# Mutating a nanobody against a Collimonas TfoX N-terminal domain protein

The target was a TfoX N-terminal domain protein from Collimonas.

Target sequence: MSRNDAIIDYIRELLEPFGAISARRMFGGYGIYHDSVMIGLVADSTLFLKTDELTRPQFAAAGCRPFVTESKGKPIEMSYWSAPEDAMDSANAMTPWARLAYAAAVRKANAKPAPKASKTRSR

Starting nanobody, numbered sequentially rather than by an antibody scheme: QVKLEESGGGSVQAGGSLRLSCAASGHTSRIYLMGWFRQVPGKEREGVARIRVSDGSTWYADSVRDRFTISQDNAKNTVYLQMNSLKLEDTAIYYCTLILRDGNRRTRLEYVWGQGTQVTVSS

This is the structural model for those sequences.
């Protein structure tokens, strides 16, 4: 799909030293993919990056906030957090954060969910 | 608020040159990219050239690479598009475009568009 959205082009340029990305339209924005895994999303013209429990403290310390949507009156917290302000200023500043997002995305992709494991643990 | 003043359009014969200017005024410390899109009536807008304000990095559409040059004057918050070796297919309305950070939502990106400048290339 041809890209004429300058914000997506800017994000691609910020991520260029990290690696190639593709953007896929989503309801309300775009999903940002590298190596076939989703590493971020764009909603309300804001870039959010994938996090997990290992990386989220660094995002919080940098002043980032979770992407939150409401559905039927309840907020839905996602594992995506806003990119730091200084990361939006240059590709060099963005690259370490993109690597954290990719690592979190890969860890999630490699995790094997055990749908009944929580039941045995909670006893 | 950021305001754009565009200039430099007009008519030229194929093979000729034009230089577009776009001057940004107002709260310009939040500008990430300046550049141009163009639109032929009945077609989608397409990106032409962009420059990252912080480091001068440039991007060009393949259709204009090596013929168009974007440059900036940091002291005047002004960007220029030198258009050489113009072809009939370069006829379009050229829009100066900024990407900036919303002052109220510091991580939110926003387009600002100029009013457009007609460029007409004739044989």
């Amino acid at each position: 799909m041809s890209r004429n959205d300058a914000i997506i082009d800017y994000i691609r340029e910020l991520l260029e030293p990290f690696g190639a990305i593709s953007a896929r339209r989503m309801f309300g924005g775009y999903g940002i993919y590298h190596d076939s895994v989703m590493i971020g999303l764009v909603a309300d013209s804001t870039l959010f990056l994938k996090t997990d429990e290992l990386t989220r403290p660094q995002f919080a310390a940098a002043g980032c906030r979770p992407f939150v949507t409401e559905s039927k009156g309840k907020p839905i917290e996602m594992s995506y957090w806003s990119a730091p302000e200084d990361a939006m200023d240059s590709a060099n500043a963005m690259t370490p954060w993109a690597r954290l997002a990719y690592a979190a995305a890969v860890r999630k992709a490699n995790a094997k969910p055990a749908p009944k494991a929580s039941k045995t643990r909670s006893r | 608020q950021v305001k754009l003043e565009e200039s430099g359009g007009g008519s030229v014969q194929a093979g000729g040159s034009l230089r577009l200017s776009c001057a940004a005024s107002g709260h310009t410390s939040r500008i990430y990219l300046m550049g141009w899109f163009r639109q032929v009536p009945g077609k989608e807008r397409e990106g032409v050239a962009r420059i990252r304000v912080s480091d001068g990095s440039t991007w060009y559409a393949d259709s204009v690479r090596d013929r168009f040059t974007i440059s900036q004057d940091n002291a005047k918050n002004t960007v220029y598009l030198q258009m050489n070796s113009l072809k009939l297919e370069d006829t379009a309305i050229y829009y100066c475009t900024l990407i900036l950070r919303d002052g109220n939502r510091r991580t939110r990106l926003e387009y600002v568009w100029g009013q457009g400048t007609q460029v007409t290339v004739s044989s």

Every structure and binding outcome described here was predicted by computer, and none was measured.

## Design 1: Tyr32 to Ser, Arg50 to Lys, Tyr111 to Arg

These mutations changed one residue in each binding loop, CDR1 to CDR3. The starting nanobody had no reliable position on the target, so the old residues had no assignable contacts. Basically, the trio pushed predicted binding downward. The mutant could not be placed reliably either, leaving the decline unexplained, and the starting sequence remained the baseline.

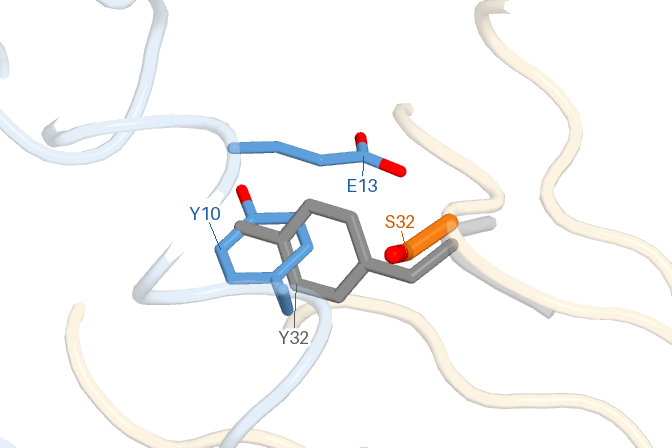
Tyr32 to Ser near target Tyr10 and Glu13, with the old binder laid onto the new pose, the old side chain gray, the new one orange and target residues blue. Each close-up shows one of several predicted models, with close polar atoms joined by dashes; a bond that most other predictions lack is treated as absent in the text.

## Design 2: Ser54 to Arg, Arg108 to Phe

Neither Ser54 in CDR2 nor Arg108 in CDR3 had a known partner. Grafting these mutations onto the baseline loosened its predicted grip on the target. The pose stayed too uncertain to suggest why, and both were dropped.

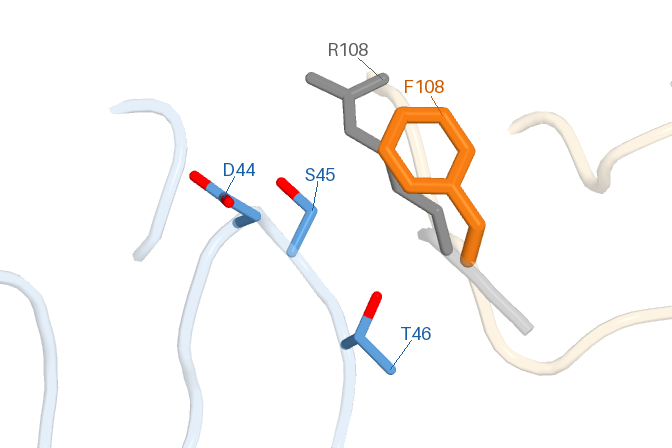
Arg108 to Phe near target Asp44, Ser45 and Thr46.

## Design 3: Leu109 to Tyr

A larger, aromatic side chain replaced Leu109 in CDR3, whose contacts were also unknown. What happened to predicted binding was that it went down. No trustworthy interface emerged to explain this, and leucine stayed.

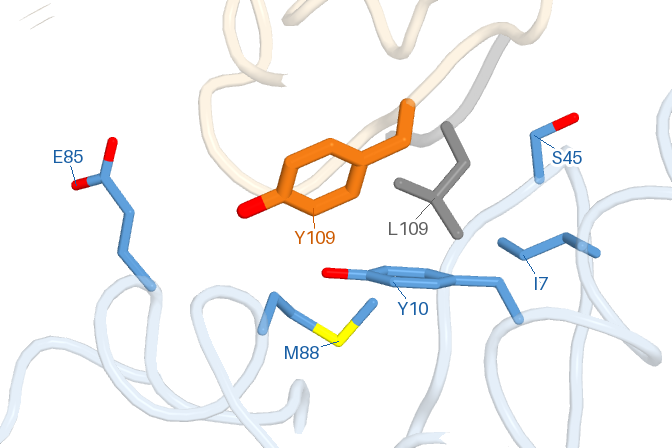
Leu109 to Tyr near target Ile7, Tyr10, Ser45, Glu85 and Met88.

## Design 4: Ser57 to Arg, Ile99 to Leu

This pair added positive charge to CDR2 and reshaped a hydrophobic side chain in CDR3, at positions with no established contacts. Basically, it pushed predicted binding upward and became the baseline.

A credible pose now appeared. Binder Arg57 formed a salt bridge with target Glu16, and binder Leu99 rested against target Tyr10. Both pairings made chemical sense on a helix bearing acidic and aromatic residues, but their contributions could not be separated.

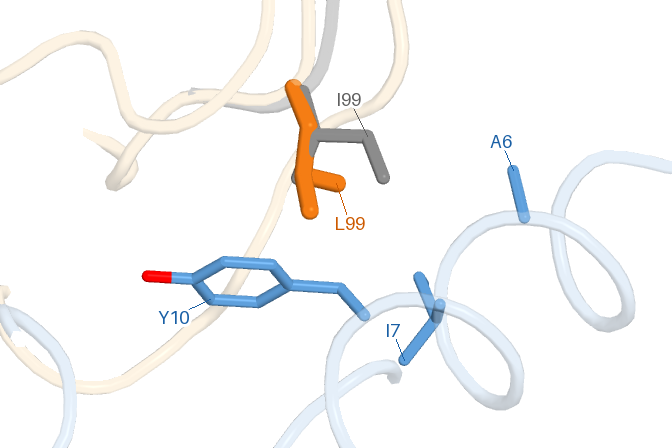
Ile99 to Leu near target Ala6, Ile7 and Tyr10.

## Design 5: Arg57 to Val, Arg106 to Lys

Binder Arg57 had paired with target Glu16, while Arg106 in CDR3 lay against target Glu85 in a salt bridge. Grafting the mutations onto the baseline loosened its modelled grip, and they were discarded. The pose became uncertain again. Valine could not supply a charge and lysine had a shorter reach than arginine, so either might have contributed.

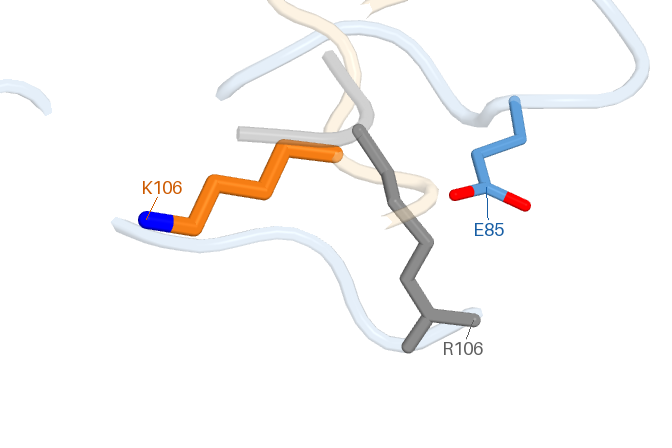
Arg106 to Lys near target Glu85.

## Design 6: Val53 to Ser, Leu100 to Gln, Arg106 to Gly

Val53 in CDR2 and Leu100 in CDR3 had no consistent target contact, whereas binder Arg106 bridged to target Glu85. What happened to predicted binding was that it rose sharply, and all three mutations entered the baseline.

Binder Ser53 and Gln100 still lacked consistent partners, and Gly106 only grazed target Glu85, but neighbouring binder Thr107 now met target Met88. Glycine may have let the loop settle, or the polar replacements may have suited their surroundings better. No single mutation could be credited.

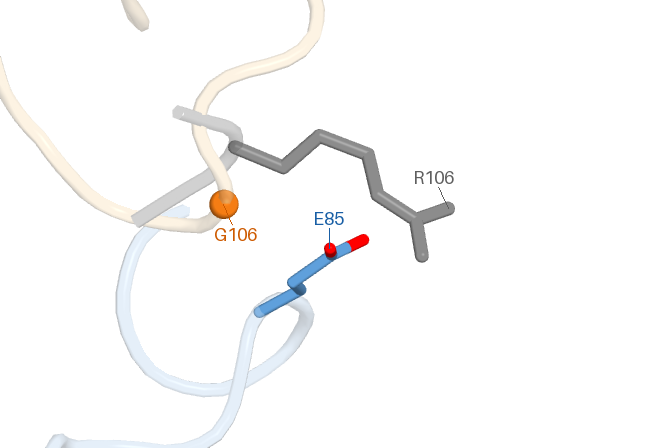
Arg106 to Gly near target Glu85.

## Design 7: Tyr32 to Met, Leu99 to Met, Thr107 to Phe

Binder Tyr32 had nestled against target Tyr10, Met88 and Asp89, hydrogen bonding to the last. Binder Leu99 touched target Tyr10, and binder Thr107 touched target Glu85 and Met88. Basically, these mutations pushed predicted binding far downward, and none was kept.

Binder Met99 reached additionally to target Ala6 and Ile7, while binder Phe107 left target Met88 and met Cys64, Arg65, Ser82 and Glu85. The hydrogen bond to target Asp89 vanished, as did a salt bridge from binder Arg52 to target Glu13. The added packing apparently could not repay those losses.

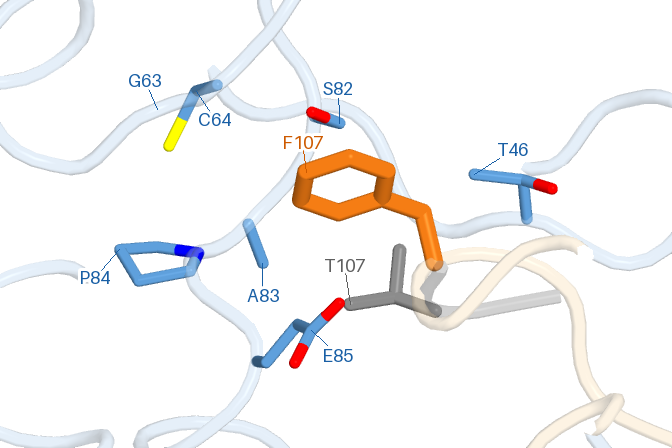
Thr107 to Phe near target Thr46, Cys64, Ser82 and Glu85.

## Design 8: Arg30 to Asn, Tyr32 to Glu, Tyr111 to Trp

In CDR1, Arg30 had formed a salt bridge with target Asp89, which Tyr32 also engaged. Binder Tyr111 lay against target Arg3 and Ala6. Grafting this set onto the baseline greatly loosened its predicted grip, so the set was dropped. No dependable pose remained. Removing a positive charge and adding a negative one beside target Asp89 plausibly hurt, although the bulky tryptophan could have contributed.

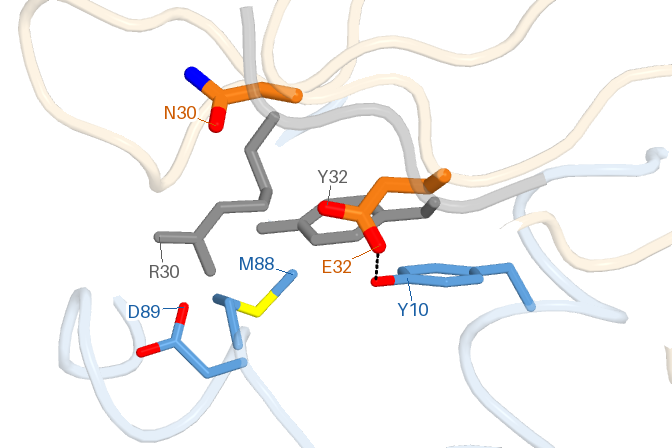
Tyr32 to Glu and Arg30 to Asn near target Tyr10, Met88 and Asp89.

## Design 9: Arg30 to Glu, Leu109 to Ile

Binder Arg30 had paired with target Asp89. Binder Leu109 touched target Ile7 and Met88 and shared a backbone hydrogen bond with target Ser45. What happened to computed binding was that it fell steeply, and the baseline stood. The nanobody could no longer be placed with confidence. Glutamate probably repelled target Asp89, and isoleucine, which branches closer to the backbone, may have fitted poorly.

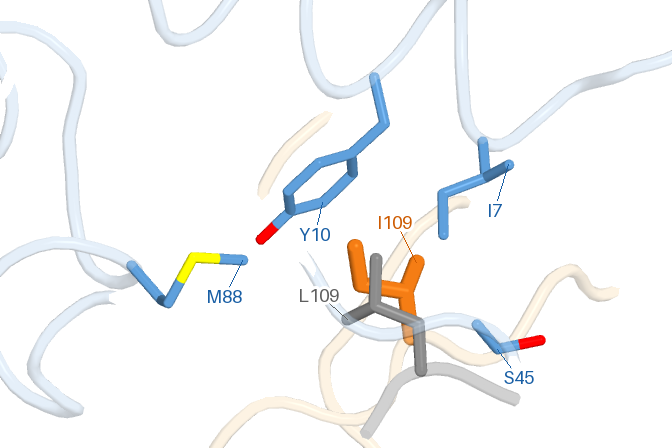
Leu109 to Ile near target Ile7, Tyr10, Ser45 and Met88.

## Design 10: Arg101 to Ser, Tyr111 to Leu

Arg101 in CDR3 had bridged to target Asp89 and hydrogen bonded to the backbone of target Glu85. Binder Tyr111 touched target Arg3 and Ala6. Basically, the pair drove predicted binding far downward and was left behind.

Binder Ser101 held no lasting contact, and Leu111 only brushed the tyrosine's partners. Binder Tyr32 lost its hydrogen bond and Thr107 left target Met88, although binder Arg30 gained contacts with target Glu85 and Asp86. Arg101 may have organized this region, but its removal was not tested alone.

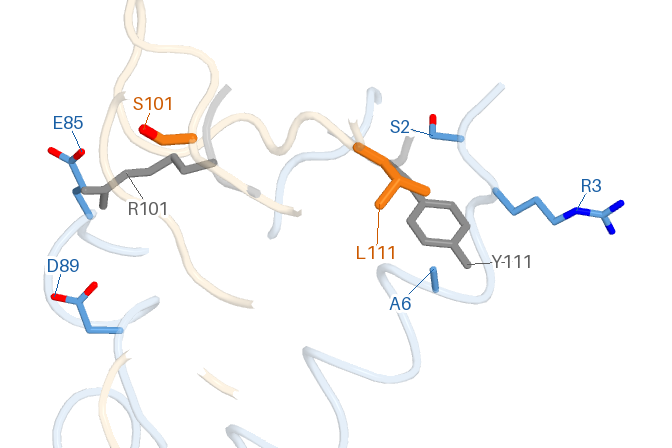
Tyr111 to Leu and Arg101 to Ser near target Arg3, Ala6, Glu85 and Asp89.

## Design 11: Arg52 to Ser, Leu99 to Thr, Tyr111 to Trp

Arg52 in CDR2 had bridged to target Glu13, while binder Leu99 met target Tyr10 and binder Tyr111 met target Arg3 and Ala6. Grafting in the mutations weakened the baseline's modelled grip severely, and none was retained.

Binder Ser52 lost the salt bridge, Thr99 still touched target Tyr10, and Trp111 lay against target Ala6 and Ile7. The missing charge pair was a plausible cause, alongside a less hydrophobic residue at position 99.

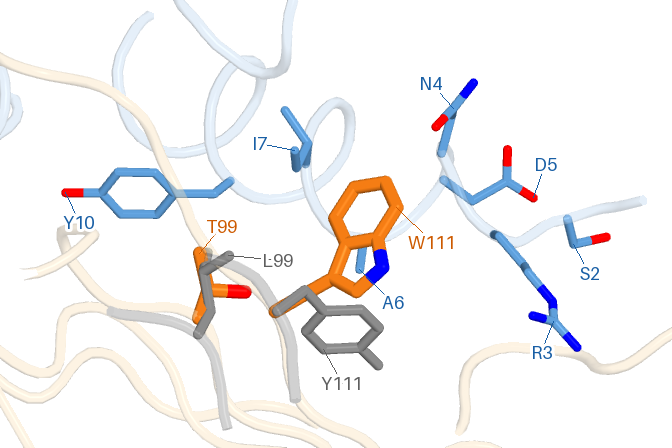
Tyr111 to Trp and Leu99 to Thr near target Arg3, Ala6, Ile7 and Tyr10.

## Design 12: Leu33 to Asn

Leu33 in CDR1 had leaned against target Tyr10. What happened to predicted binding with asparagine was that it went up, making this the baseline.

Binder Asn33 only skimmed target Tyr10, and binder Tyr111 gained contact with target Ser2. The benefit belonged to this mutation, but the contacts did not clearly explain it. Perhaps it eased crowding around a ring already flanked by binder Tyr32 and Leu99.

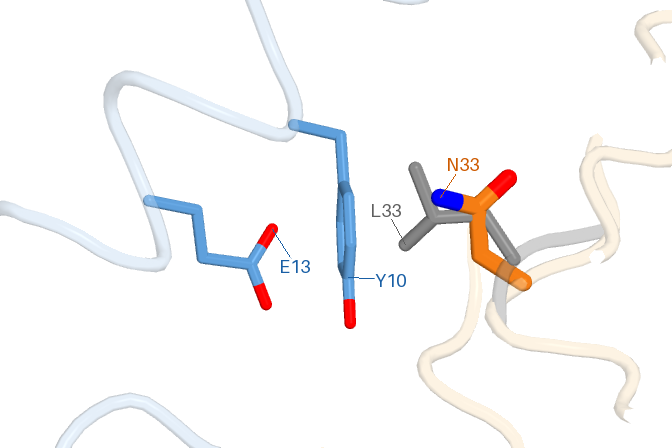
Leu33 to Asn near target Tyr10 and Glu13.

## Design 13: Thr28 to Leu, Tyr111 to Leu

Thr28 in CDR1 had no regular partner, while binder Tyr111 touched target Ser2, Arg3 and Ala6. Basically, the two leucines pushed predicted binding upward, and both joined the baseline.

Binder Leu28 found no regular partner either, but Leu111 settled against target Ala6 and Ile7, a sensible hydrophobic match. Framework Phe37 reached target Ala6, binder Arg50 bridged to target Asp9, and binder Arg101 pressed against target Glu85. The smaller residue at 111 may have allowed closer seating, though Leu28 could have helped too. In hindsight, Arg101 to Ser looked the likelier problem in design 10.

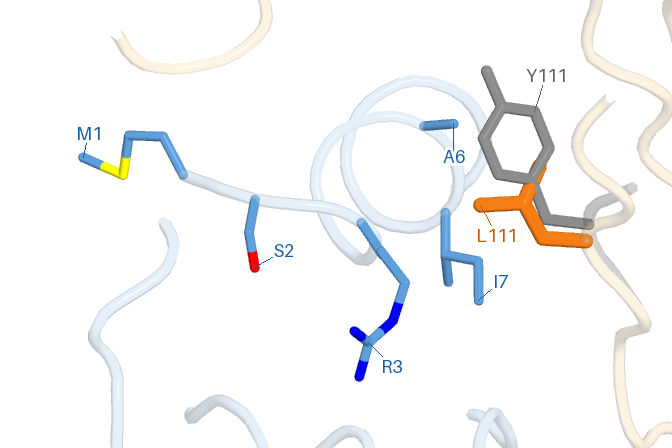
Tyr111 to Leu near target Ser2, Arg3, Ala6 and Ile7.

## Design 14: Leu99 to Ile, Arg101 to Ser, Gly103 to Pro

Within CDR3, Leu99 had touched target Tyr10, Arg101 bridged to target Glu85 and Asp89, and Gly103 had no stable contact. Grafting these mutations onto the baseline greatly loosened its expected grip, and they were dropped.

Binder Ile99 touched target Ala6, Ile7 and Tyr10, while Ser101 and Pro103 held nothing consistently. Despite extra packing by binder Arg50 and Leu109, Tyr32 lost its hydrogen bond and Arg52 its salt bridge. Removing Arg101 had again accompanied a large decline, although the isoleucine or the rigid proline could have shared the blame.

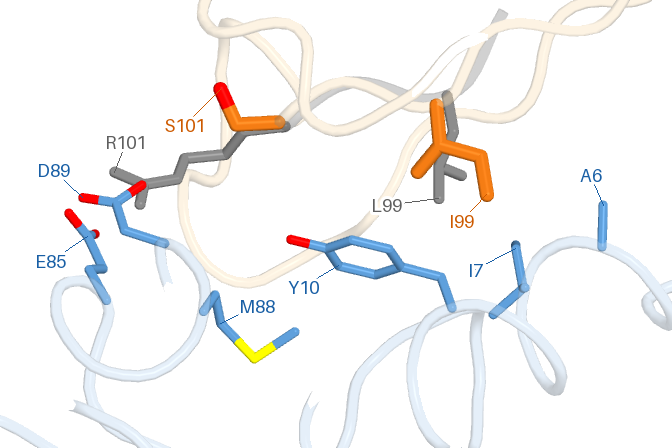
Leu99 to Ile and Arg101 to Ser near target Ala6, Ile7, Tyr10, Glu85 and Asp89.

## Design 15: Leu99 to Pro, Arg105 to Ala, Arg108 to Phe

Binder Leu99 had contacted target Tyr10, and binder Arg105 sat near the similarly charged target Arg65. Binder Arg108 lay along target Asp44 and Ser45, gripping Asp44 through a salt bridge and a hydrogen bond to its backbone. What happened to predicted binding was that it plunged, leaving the baseline in place.

The pose became unreliable. Any relief of charge repulsion was presumably outweighed by proline distorting the backbone, by losing the attachment to target Asp44, or by both.

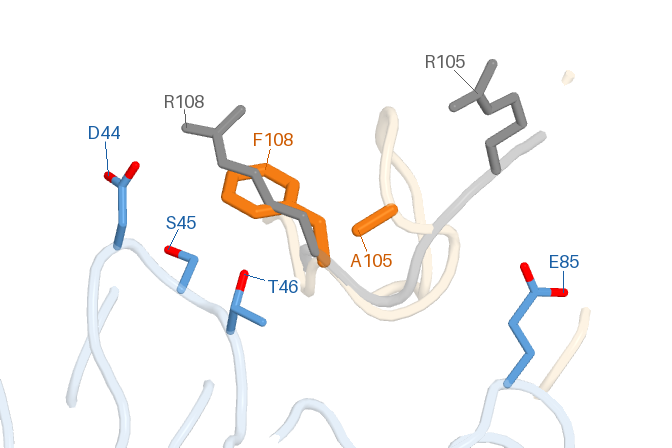
Arg108 to Phe and Arg105 to Ala near target Asp44, Ser45, Thr46 and Glu85.

## Design 16: Gly106 to Ser, Thr107 to Met

The backbone of binder Gly106 had hydrogen bonded to target Glu85, and binder Thr107 touched target Glu85 and Met88. Basically, the pair pushed modelled binding downward and was not kept.

Binder Met107 retained threonine's partners, but Ser106 disengaged. Binder Arg50 and Arg52 gained packing, yet Arg52 lost its salt bridge, and Tyr32 and Arg101 lost hydrogen bonds. The larger side chains may have shifted the nanobody enough to disturb these polar contacts.

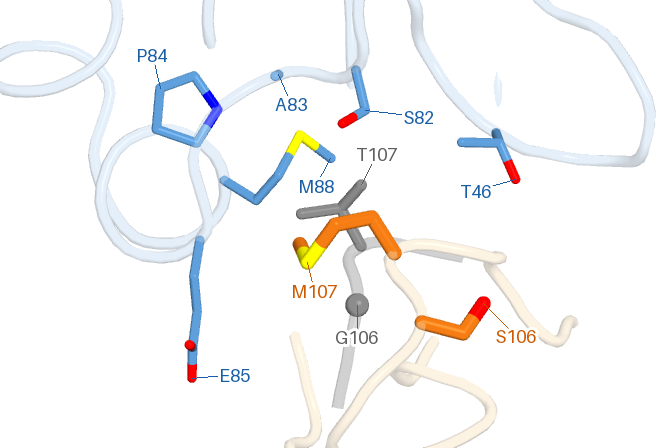
Thr107 to Met and Gly106 to Ser near target Thr46, Ser82, Glu85 and Met88.

## Design 17: Gly106 to Arg

This mutation restored the original arginine where the glycine backbone had bonded to target Glu85. Grafting it onto the baseline left the predicted grip about unchanged, so glycine stayed.

Binder Arg106 bridged to target Glu85 and binder Arg105 to target Asp44, but Arg101 lost its hydrogen bond and Thr107 left target Met88. Gains and losses seemed to cancel. Glycine was thus dispensable here, which cautioned against crediting it alone for design 6.

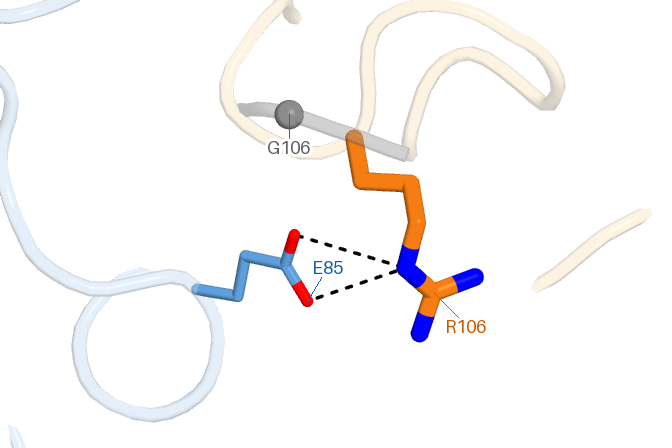
Gly106 to Arg near target Glu85.

## Design 18: Leu111 to Val

Binder Leu111 had rested against target Ala6 and Ile7. What happened to predicted binding with valine was that it essentially stayed put, and leucine was retained. Valine kept the same partners, although binder Arg101 lost its packing against target Glu85. Either aliphatic side chain seemed adequate for this patch.

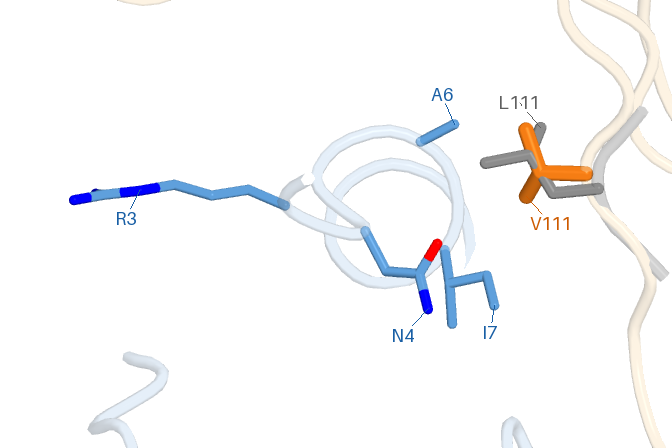
Leu111 to Val near target Arg3, Asn4, Ala6 and Ile7.

## The final nanobody and the target's preferences

Design 13 was the best overall, with a confidently modelled interface and far better predicted binding than the start. It carried Thr28 to Leu, Leu33 to Asn, Val53 to Ser, Ser57 to Arg, Ile99 to Leu, Leu100 to Gln, Arg106 to Gly and Tyr111 to Leu.

Final sequence: QVKLEESGGGSVQAGGSLRLSCAASGHLSRIYNMGWFRQVPGKEREGVARIRSSDGRTWYADSVRDRFTISQDNAKNTVYLQMNSLKLEDTAIYYCTLLQRDGNRGTRLELVWGQGTQVTVSS

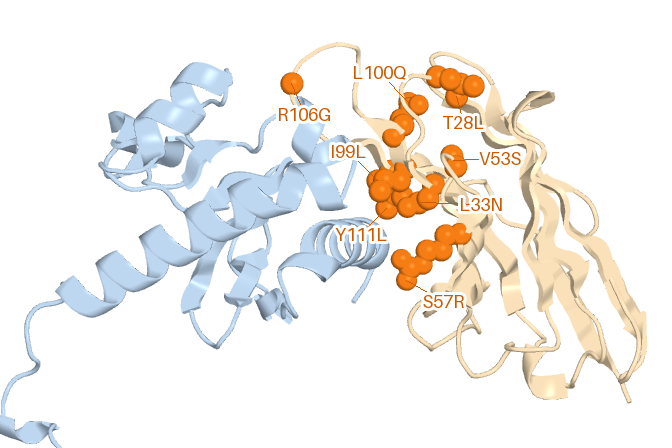
The final complex, with the target pale blue, the binder pale orange and side chains that differ from the start as orange spheres.

The predictions favored arginines facing the target's acidic residues: binder Arg30 at Asp89, Arg50 at Asp9 and Glu13, Arg52 at Glu13, Arg57 at Glu16, Arg101 at Glu85 and Asp89, and Arg108 at Asp44. They also favored tyrosine at binder position 32, which could both cover target Tyr10 and Met88 and hydrogen bond to Asp89.

Elsewhere, the target's hydrophobic surface suited modest CDR3 side chains: Leu99 against target Tyr10, Thr107 and Leu109 against target Met88, and leucine or valine at 111 against target Ala6 and Ile7. The backbone of binder Leu109 bonded to target Ser45, while framework Phe37 and Trp113 met target Ala6 and Arg3. Asparagine was preferred to leucine at binder position 33, and position 106 accepted glycine or arginine.

The predictions disfavored designs that removed those acid-facing arginines, put negative charge near target Asp89, enlarged binder residue 107 or 109, or introduced proline into CDR3. Most of these mutations came in groups, so their individual costs remained uncertain. Across several designs, however, extra packing did not rescue predicted binding once salt bridges and hydrogen bonds were lost.